Mutations in a minibinder against a DUF2237 domain-containing protein

The target is a DUF2237 domain-containing protein.

Target sequence: MPQVESQLKNVLGEPLQICCTAPMTGFYRNGKCETGAQDRGVHVVCAEVTSEFLAFTKSRGNDLSTPTFSFPGLKPGDRWCLCVSRWQEALEAGVAPPIILAATHEATLKSVSLEVLKEYAI

Starting binder sequence: DFLYYYRNVRYYFRRDRRRFRRYLRRFLYYLKRRGVFTQRQINMILRAADRFTSVDKFMDFLFPQ

The predicted pose of the binder on its target:
């Protein structure tokens, strides 16, 4: 799949920005919340994770905080490209982490309105 | 290219273990150059790879979601 910068848009209609490179995030592990046909989780939401979110999403079977030898685990304040469905379930539970709109892929709008996203923007 | 290695690792996982290991090694070194894994992590991943019987579980282990 070609990687043309002008084709990658955030939820604001602007070029998609880097979410985080330390830890290296994104489905393609290139720091951006890009998605494609192979990305079944739709990892498009750039969120700054909180302790509440990490504990909640772990309780839902999405453990992003426990270190393994292949993944050091996220700490509160780390930025990560979350599955849109995981962000939505956190939203419904009242524990959605804040998001970085400039680094959140436009595909998020298929699931969550820009108005809602703006309420969580940092 | 991430997708090239990703697809081949998944495709050969059950079909051809020799090719699976070859593509996995290439993928991990590509990811090392990108800052995703250290050499120590690659060595541990390669040793652990044969313990997985599901490609989806192996990929989730490599790339937490």
């Amino acid at each position: 799949m070609p990687q043309v910068e002008s084709q990658l848009k955030n939820v604001l209609g602007e070029p998609l920005q880097i979410c985080c490179t330390a830890p290296m995030t994104g489905f393609y592990r290139n720091g951006k919340c890009e998605t494609g046909a192979q990305d079944r989780g739709v990892h498009v939401v750039c969120a700054e994770v909180t302790s509440e979110f990490l504990a909640f999403t772990k309780s839902r079977g999405n453990d992003l905080s426990t270190p393994t030898f292949s993944f050091p685990g996220l700490k509160p304040g780390d930025r990560w490209c979350l599955c849109v469905s995981r962000w939505q379930e956190a939203l419904e539970a009242g524990v959605a982490p804040p998001i970085i709109l400039a680094a959140t892929h436009e595909a998020t709008l298929k699931s969550v309105s820009l108005e809602v996203l703006k309420e969580y923007a940092i | 290219d991430f997708l090239y290695y990703y697809r081949n690792v998944r495709y050969y996982f059950r079909r051809d273990r020799r090719r699976f290991r070859r593509y996995l090694r290439r993928f991990l070194y590509y990811l090392k150059r990108r800052g995703v894994f250290t050499q120590r992590q690659i060595n541990m991943i390669l040793r652990a790879a044969d313990r997985f019987t599901s490609v989806d579980k192996f990929m989730d282990f490599l790339f937490p979601q």

All structures and binding effects described here are predicted by computation, and none is measured in a laboratory.

1. The first candidate mutates glutamine 41 to methionine in the third helix of the starting binder, where Gln41 donates a hydrogen bond to the backbone of the target's Phe69. The predicted effect is neutral, and the starting design remains the running best. Met41 cannot make that bond and only grazes the target's Phe69 and Pro72, which suggests that the bond contributes little.

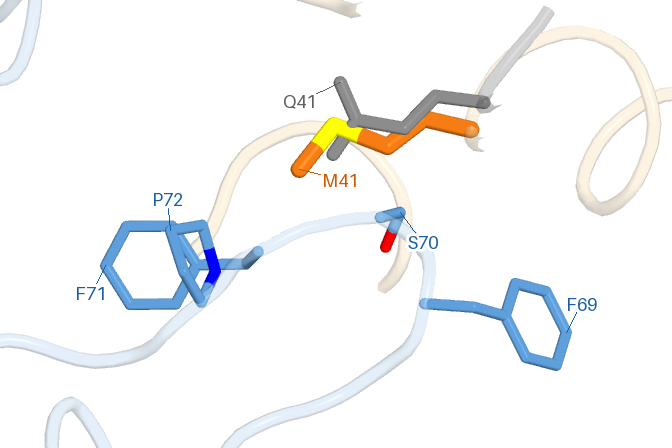
Glutamine 41 to methionine, with the old side chain in gray, the new one in orange and the target's Phe69, Ser70, Phe71 and Pro72 in blue. Dashes in these pictures mark polar contacts in a single prediction; only those that persist from model to model count as bonds in the text.

2. In the same helix, the binder's Ala48 just reaches the target's Phe69, and this candidate changes alanine 48 to arginine. It performs about as well as the running best in silico and is not kept. The longer side chain lies against the Phe69 ring, but extra contact from this position apparently brings no net benefit.

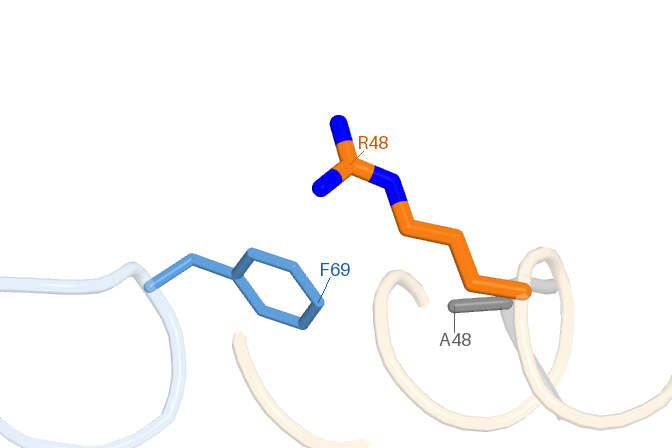
Alanine 48 to arginine, beside the target's Phe69.

3. Phenylalanine 37 to asparagine alters a binder loop residue whose ring rests against the target's Ser70. The predicted effect is negative, and the mutation is dropped. Asn37 has no consistent contact with the target, although the binder's Gln41 now leans on the target's Phe69. A small polar side chain probably cannot fill the space that the ring occupies next to Ser70.

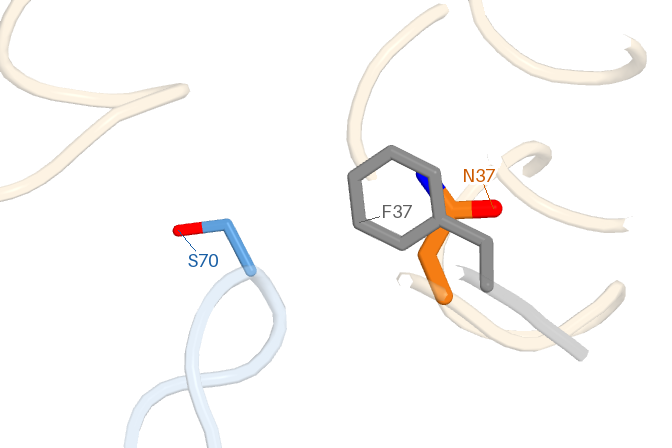
Phenylalanine 37 to asparagine, with the target's Ser70.

4. The binder's Met44, in the third helix, lies against the target's Phe69. Mutating methionine 44 to glutamine makes no appreciable difference to the prediction, so the running best stays as it is. Gln44 keeps the contact with Phe69. The two side chains are similar in length and flexibility, and that may matter more here than their difference in polarity.

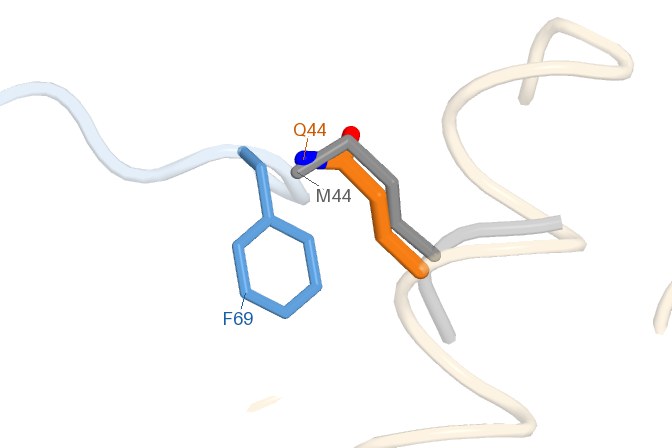
Methionine 44 to glutamine, next to the target's Phe69.

5. This candidate changes aspartate 56 to serine in the binder's fourth helix, where Asp56 forms a salt bridge with the target's Arg40. It ties with the running best in silico and is set aside. Ser56 is uncharged and makes no lasting contact with the target. The salt bridge seems dispensable, perhaps because its attraction is offset by the cost of drawing both charges away from water.

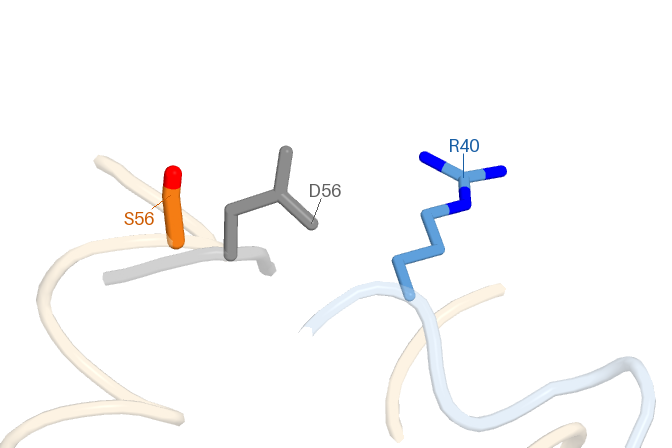
Aspartate 56 to serine, with the target's Arg40.

6. At the start of the binder's first helix, Phe2 sits against the target's aromatic pair, Phe27 and Tyr28. The mutation is phenylalanine 2 to glycine. Its predicted effect is strongly negative, and it is discarded. The binder can no longer be placed reliably on the target, so there are no new contacts to interpret. Loss of the ring is the likely cause, and glycine may also loosen the helix.

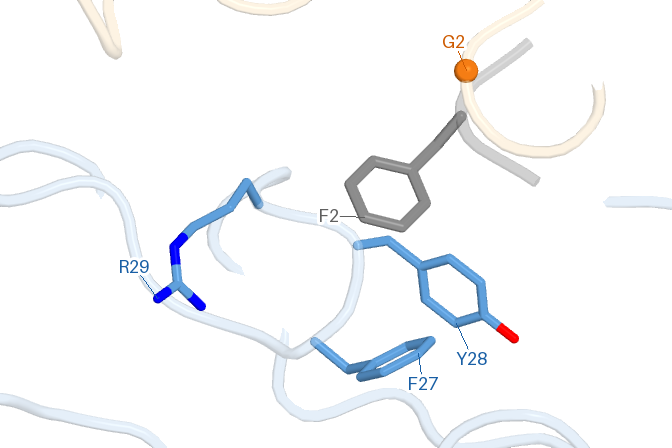
Phenylalanine 2 to glycine, overlaid on the earlier design's pose with the target's Phe27, Tyr28 and Arg29.

7. Phenylalanine 2 to tryptophan puts a larger ring system where the binder meets the target's Phe27 and Tyr28. The candidate underperforms the running best in silico and is not kept. Trp2 retains both contacts and adds a hydrogen bond to the backbone of Tyr28, but the binder's Leu3 loses its contact with that tyrosine. The extra bulk may disturb the neighboring fit by more than the new bond repays.

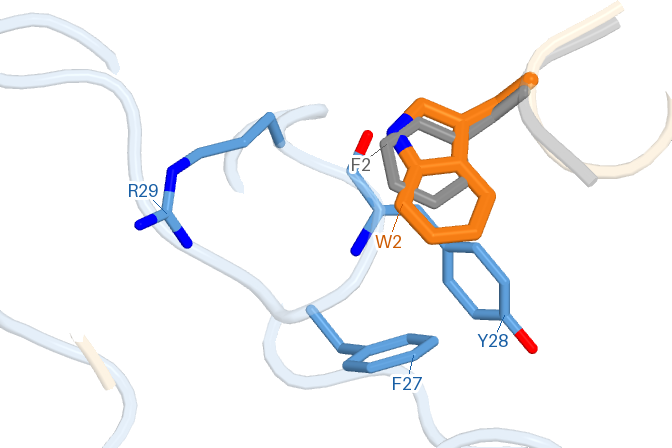
Phenylalanine 2 to tryptophan, beside the target's Phe27, Tyr28 and Arg29.

8. In the binder's C-terminal loop, Pro64 touches the target's Phe71 and hydrogen bonds through its backbone to the target's Arg29. Changing proline 64 to isoleucine has a negative predicted effect, so proline stays. Ile64 preserves both interactions and also reaches the target's Trp80. Elsewhere, however, the binder's Ile45 and Phe61 lose their close packing with the target's Phe69 and Ser70, respectively. Proline's compact, rigid ring may seat the tail in a way that suits those other contacts.

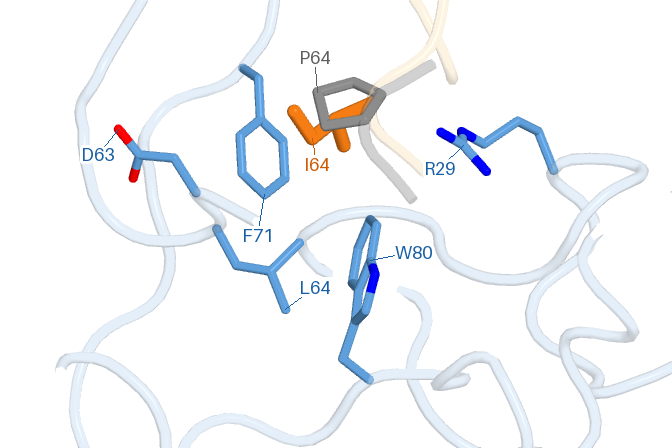
Proline 64 to isoleucine, among the target's Arg29, Asp63, Leu64, Phe71 and Trp80.

9. The mutation here is leucine 3 to tyrosine, at a position in the binder's first helix that contacts the target's Tyr28 and Gln38. In silico it underperforms, leaving the starting design as the running best. Tyr3 lies against Gln38 and hydrogen bonds to it, but does not hold the contact with Tyr28. As with tryptophan at position 2, a new hydrogen bond appears to be a poor exchange for contact between position 3 and Tyr28.

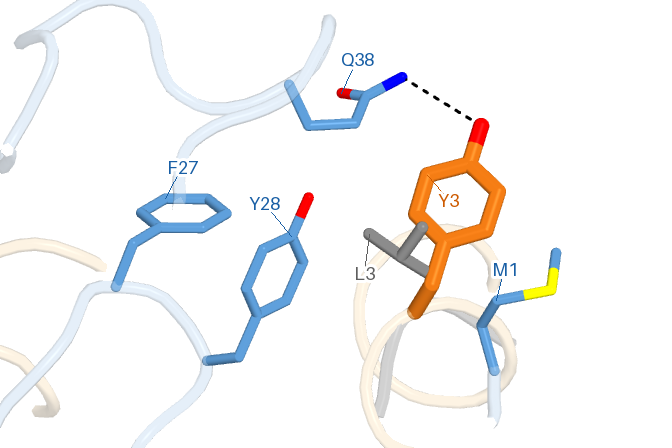
Leucine 3 to tyrosine, with the target's Met1, Phe27, Tyr28 and Gln38.

10. The binder's Phe63, in the C-terminal loop, rests against the target's Arg29, and this candidate changes phenylalanine 63 to leucine. It outperforms the starting design in silico and becomes the running best, so Leu63 is carried forward. The leucine still contacts Arg29, while the salt bridge between the binder's Asp56 and the target's Arg40 disappears. These contacts do not explain the gain, though a smaller side chain might settle more easily beside Arg29.

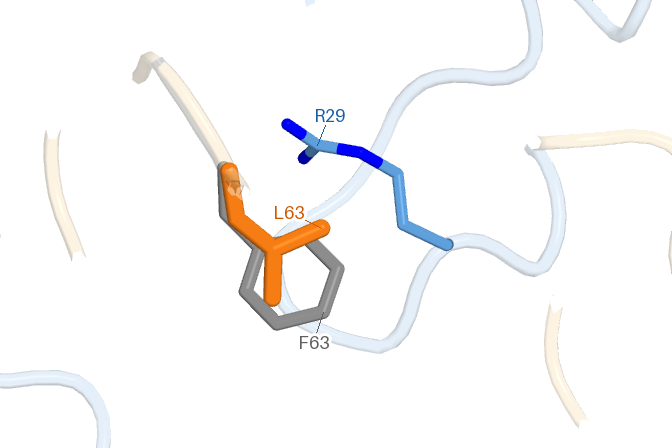
Phenylalanine 63 to leucine, next to the target's Arg29.

11. Arginine 34 to alanine shortens a side chain in the binder's second helix that hydrogen bonds to the backbone of the target's Arg29 and lies against its Asn30. The predicted effect is neutral against the new running best, and the mutation is not adopted. Ala34 makes only glancing contact with the target's Met24 and Arg29. The arginine's interactions therefore seem to add little overall.

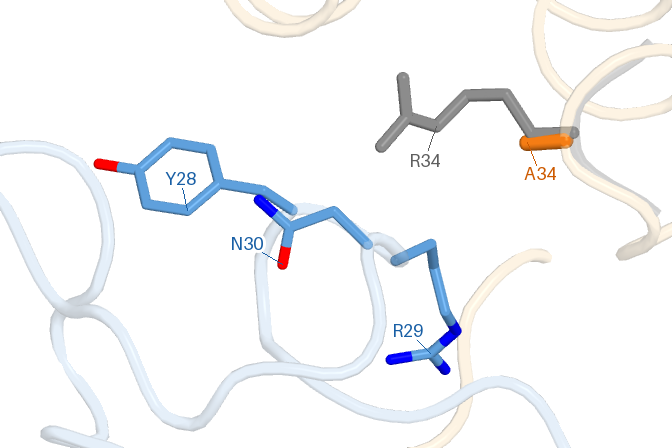
Arginine 34 to alanine, with the target's Tyr28, Arg29 and Asn30.

12. From the first helix, the binder's Arg7 brushes the target's Gln38. Mutating arginine 7 to asparagine leaves the prediction about level, and arginine is retained. Asn7 touches Gln38 just as lightly, while the binder's Tyr6 gains contact with that glutamine. Position 7 probably lies at the rim of the interface, where neither its length nor its charge is critical.

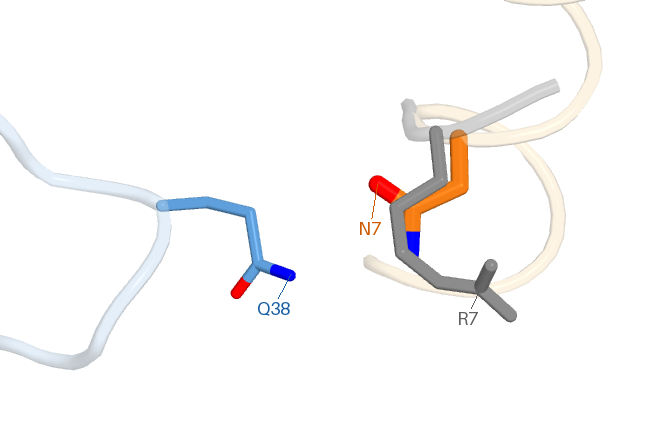
Arginine 7 to asparagine, beside the target's Gln38.

13. In the running best, the binder's Phe2 contacts the target's Arg29 as well as Phe27 and Tyr28. This candidate changes phenylalanine 2 to glutamate. It underperforms by a wide margin in silico and is rejected. No dependable bound arrangement emerges. Glutamate could in principle pair with Arg29, but a charged group is probably a poor substitute for a ring against the target's aromatic side chains.

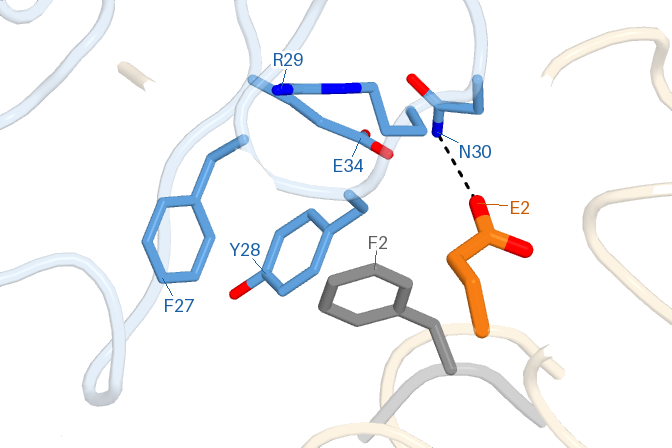
Phenylalanine 2 to glutamate, with the target's Phe27, Tyr28, Arg29, Asn30 and Glu34.

14. Phenylalanine 61 to tyrosine adds a hydroxyl in the binder's fourth helix, where Phe61 nestles against the target's Phe69 and Ser70 and hydrogen bonds to Ser70 through its backbone. The predicted effect is negative, and phenylalanine stays. Tyr61 keeps the Ser70 interactions, but both it and the binder's Ile45 lose contact with Phe69. The hydroxyl likely upsets a snug hydrophobic cluster. The binder's Asp56 regains its salt bridge with the target's Arg40, which evidently does not compensate.

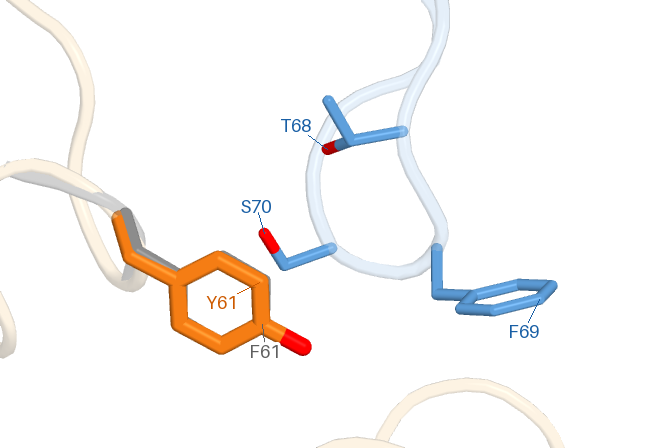
Phenylalanine 61 to tyrosine, beside the target's Thr68, Phe69 and Ser70.

15. The binder's Leu31, in the second helix, has only marginal contact with the target's Arg29. Changing leucine 31 to arginine has a large negative predicted effect, and the candidate is dropped. Arg31 merely skims the target's Tyr28 and Arg29. Meanwhile, the binder's Arg34 loses its hydrogen bond to the Arg29 backbone, and its Phe37 comes away from the target's Ser70. The new charge may repel Arg29, or the leucine may be needed to hold the binder's own side chains in place.

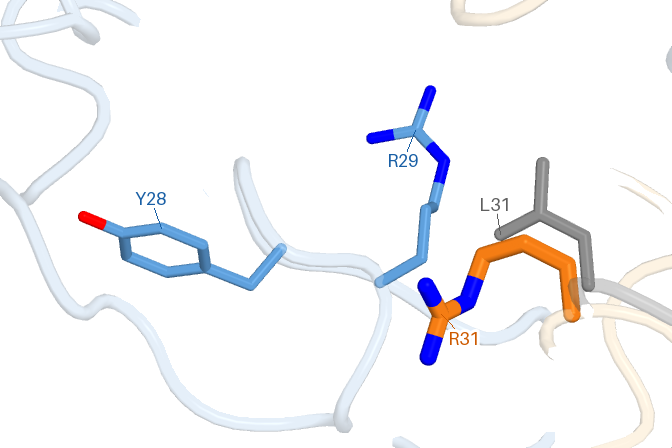
Leucine 31 to arginine, with the target's Tyr28 and Arg29.

16. Leucine 3 to lysine introduces a charge where the binder's first helix meets the target's Tyr28 and Gln38. The candidate matches the running best in silico without replacing it. Lys3 keeps both contacts and adds a hydrogen bond from its backbone to Gln38. The binder's Tyr6 also gains contact with Gln38, and its Asp56 again pairs with the target's Arg40. Lysine's flexible hydrocarbon stem can probably stand in for leucine against Tyr28, which the stiffer tyrosine does not do.

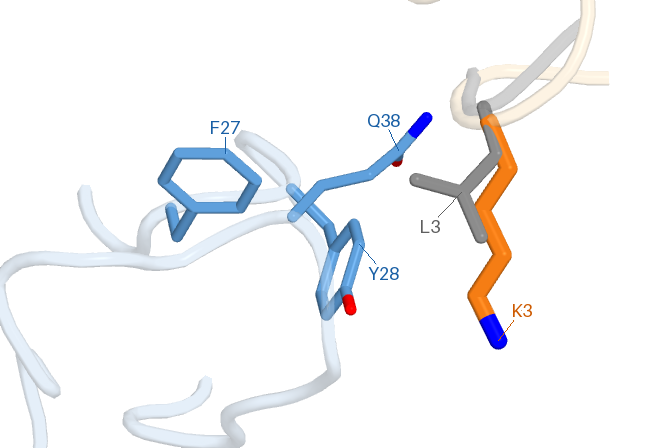
Leucine 3 to lysine, next to the target's Phe27, Tyr28 and Gln38.

17. This candidate mutates phenylalanine 2 to arginine, replacing the binder ring that lies against the target's Phe27, Tyr28 and Arg29. The predicted effect is sharply negative, and the running best is unchanged. The binder's position on the target becomes uncertain. Arginine can stack on aromatic rings, but here it seems unable to replace one, and its charge may be unwelcome so close to Arg29.

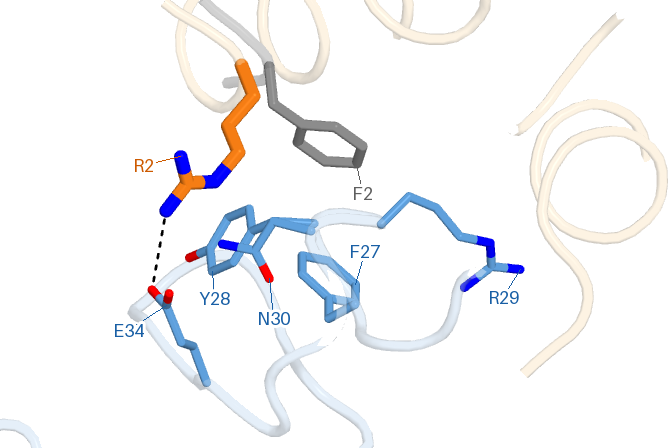
Phenylalanine 2 to arginine, among the target's Phe27, Tyr28, Arg29, Asn30 and Glu34.

18. Phenylalanine 2 to leucine presents an aliphatic binder side chain to the same target residues, Phe27, Tyr28 and Arg29. It underperforms heavily in silico and is not kept. Leu2 holds on to Tyr28 alone. The binder's Tyr6 gains contact with the target's Gln38, while its Phe61 no longer sits closely against the target's Ser70. Hydrophobicity alone appears insufficient at position 2, where spanning Phe27 and Tyr28 probably takes a flat ring.

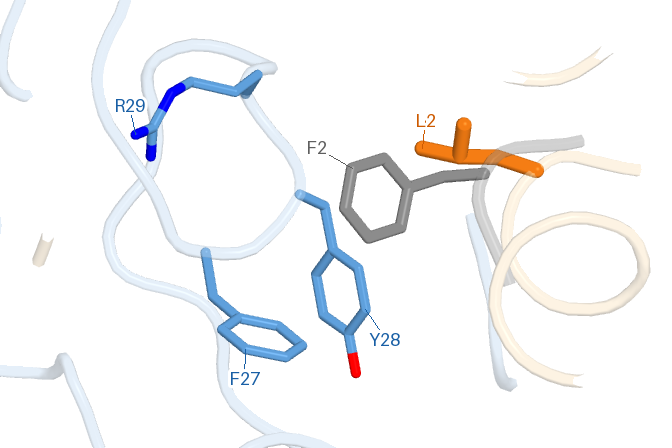
Phenylalanine 2 to leucine, with the target's Phe27, Tyr28 and Arg29.

19. At the C-terminus of the running best, Gln65 lies against the target's His43. The mutation is glutamine 65 to aspartate. Its predicted effect is positive, and the candidate becomes the running best. Asp65 stays against His43 and hydrogen bonds to it, touches the target's Cys83, and forms a hydrogen bond through its backbone to the target's Trp80. The shorter, acidic side chain probably suits the histidine and lets the end of the chain tuck in closer.

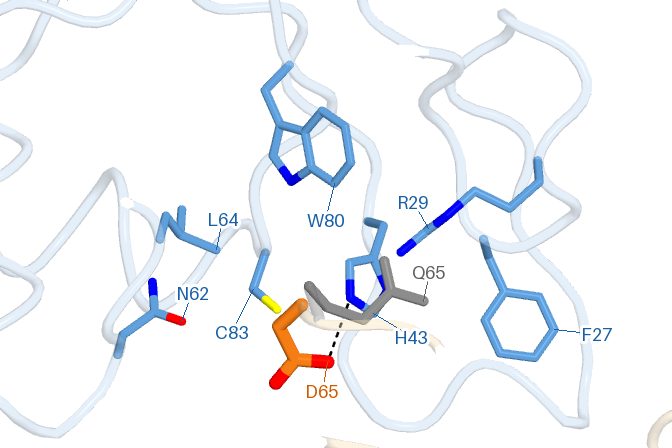
Glutamine 65 to aspartate, among target residues including Arg29, His43, Trp80 and Cys83.

The best design overall is candidate 19, which carries phenylalanine 63 to leucine and glutamine 65 to aspartate. It far outperforms the starting design in silico, and its interface is predicted with confidence.

Final binder sequence: DFLYYYRNVRYYFRRDRRRFRRYLRRFLYYLKRRGVFTQRQINMILRAADRFTSVDKFMDFLLPD

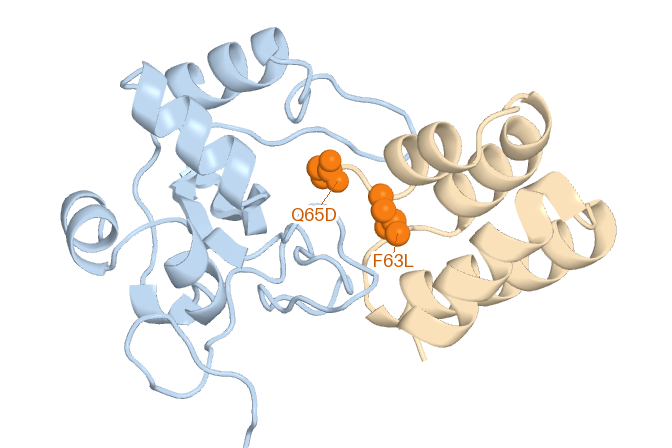
The whole final complex, with the target in pale blue, the binder in pale orange and the mutated side chains, Leu63 and Asp65, as orange spheres.

Above all, the predictions favor phenylalanine at binder position 2, against the target's Phe27 and Tyr28. Tryptophan is worse there, and glycine, leucine, glutamate and arginine are far worse. Next door, position 3 does best with a side chain that keeps contact with the target's Tyr28 and Gln38, as leucine and lysine do and tyrosine does not.

Around the target's Phe69 and Ser70, the predictions favor the binder's Phe37 over asparagine and its Phe61 over tyrosine, so polar groups are best avoided at both. The binder's Ile45 belongs to the same modelled cluster but is untested. Its Leu31 is strongly preferred to arginine, even though it makes little direct contact with the target.

Both predicted gains come from the binder's C-terminal loop. The favored tail has Leu63 against the target's Arg29, Pro64 rather than isoleucine against the target's Phe71, and Asp65 bonded to the target's His43 and, through its backbone, Trp80.

Binder positions 7, 34, 41, 44, 48 and 56 each tolerate the one substitution tried, even where it removes a hydrogen bond or salt bridge. On this target, the predictions favor preserving the close fit around Phe27, Tyr28, Phe69 and Ser70, and they disfavor trading that fit for a new polar contact.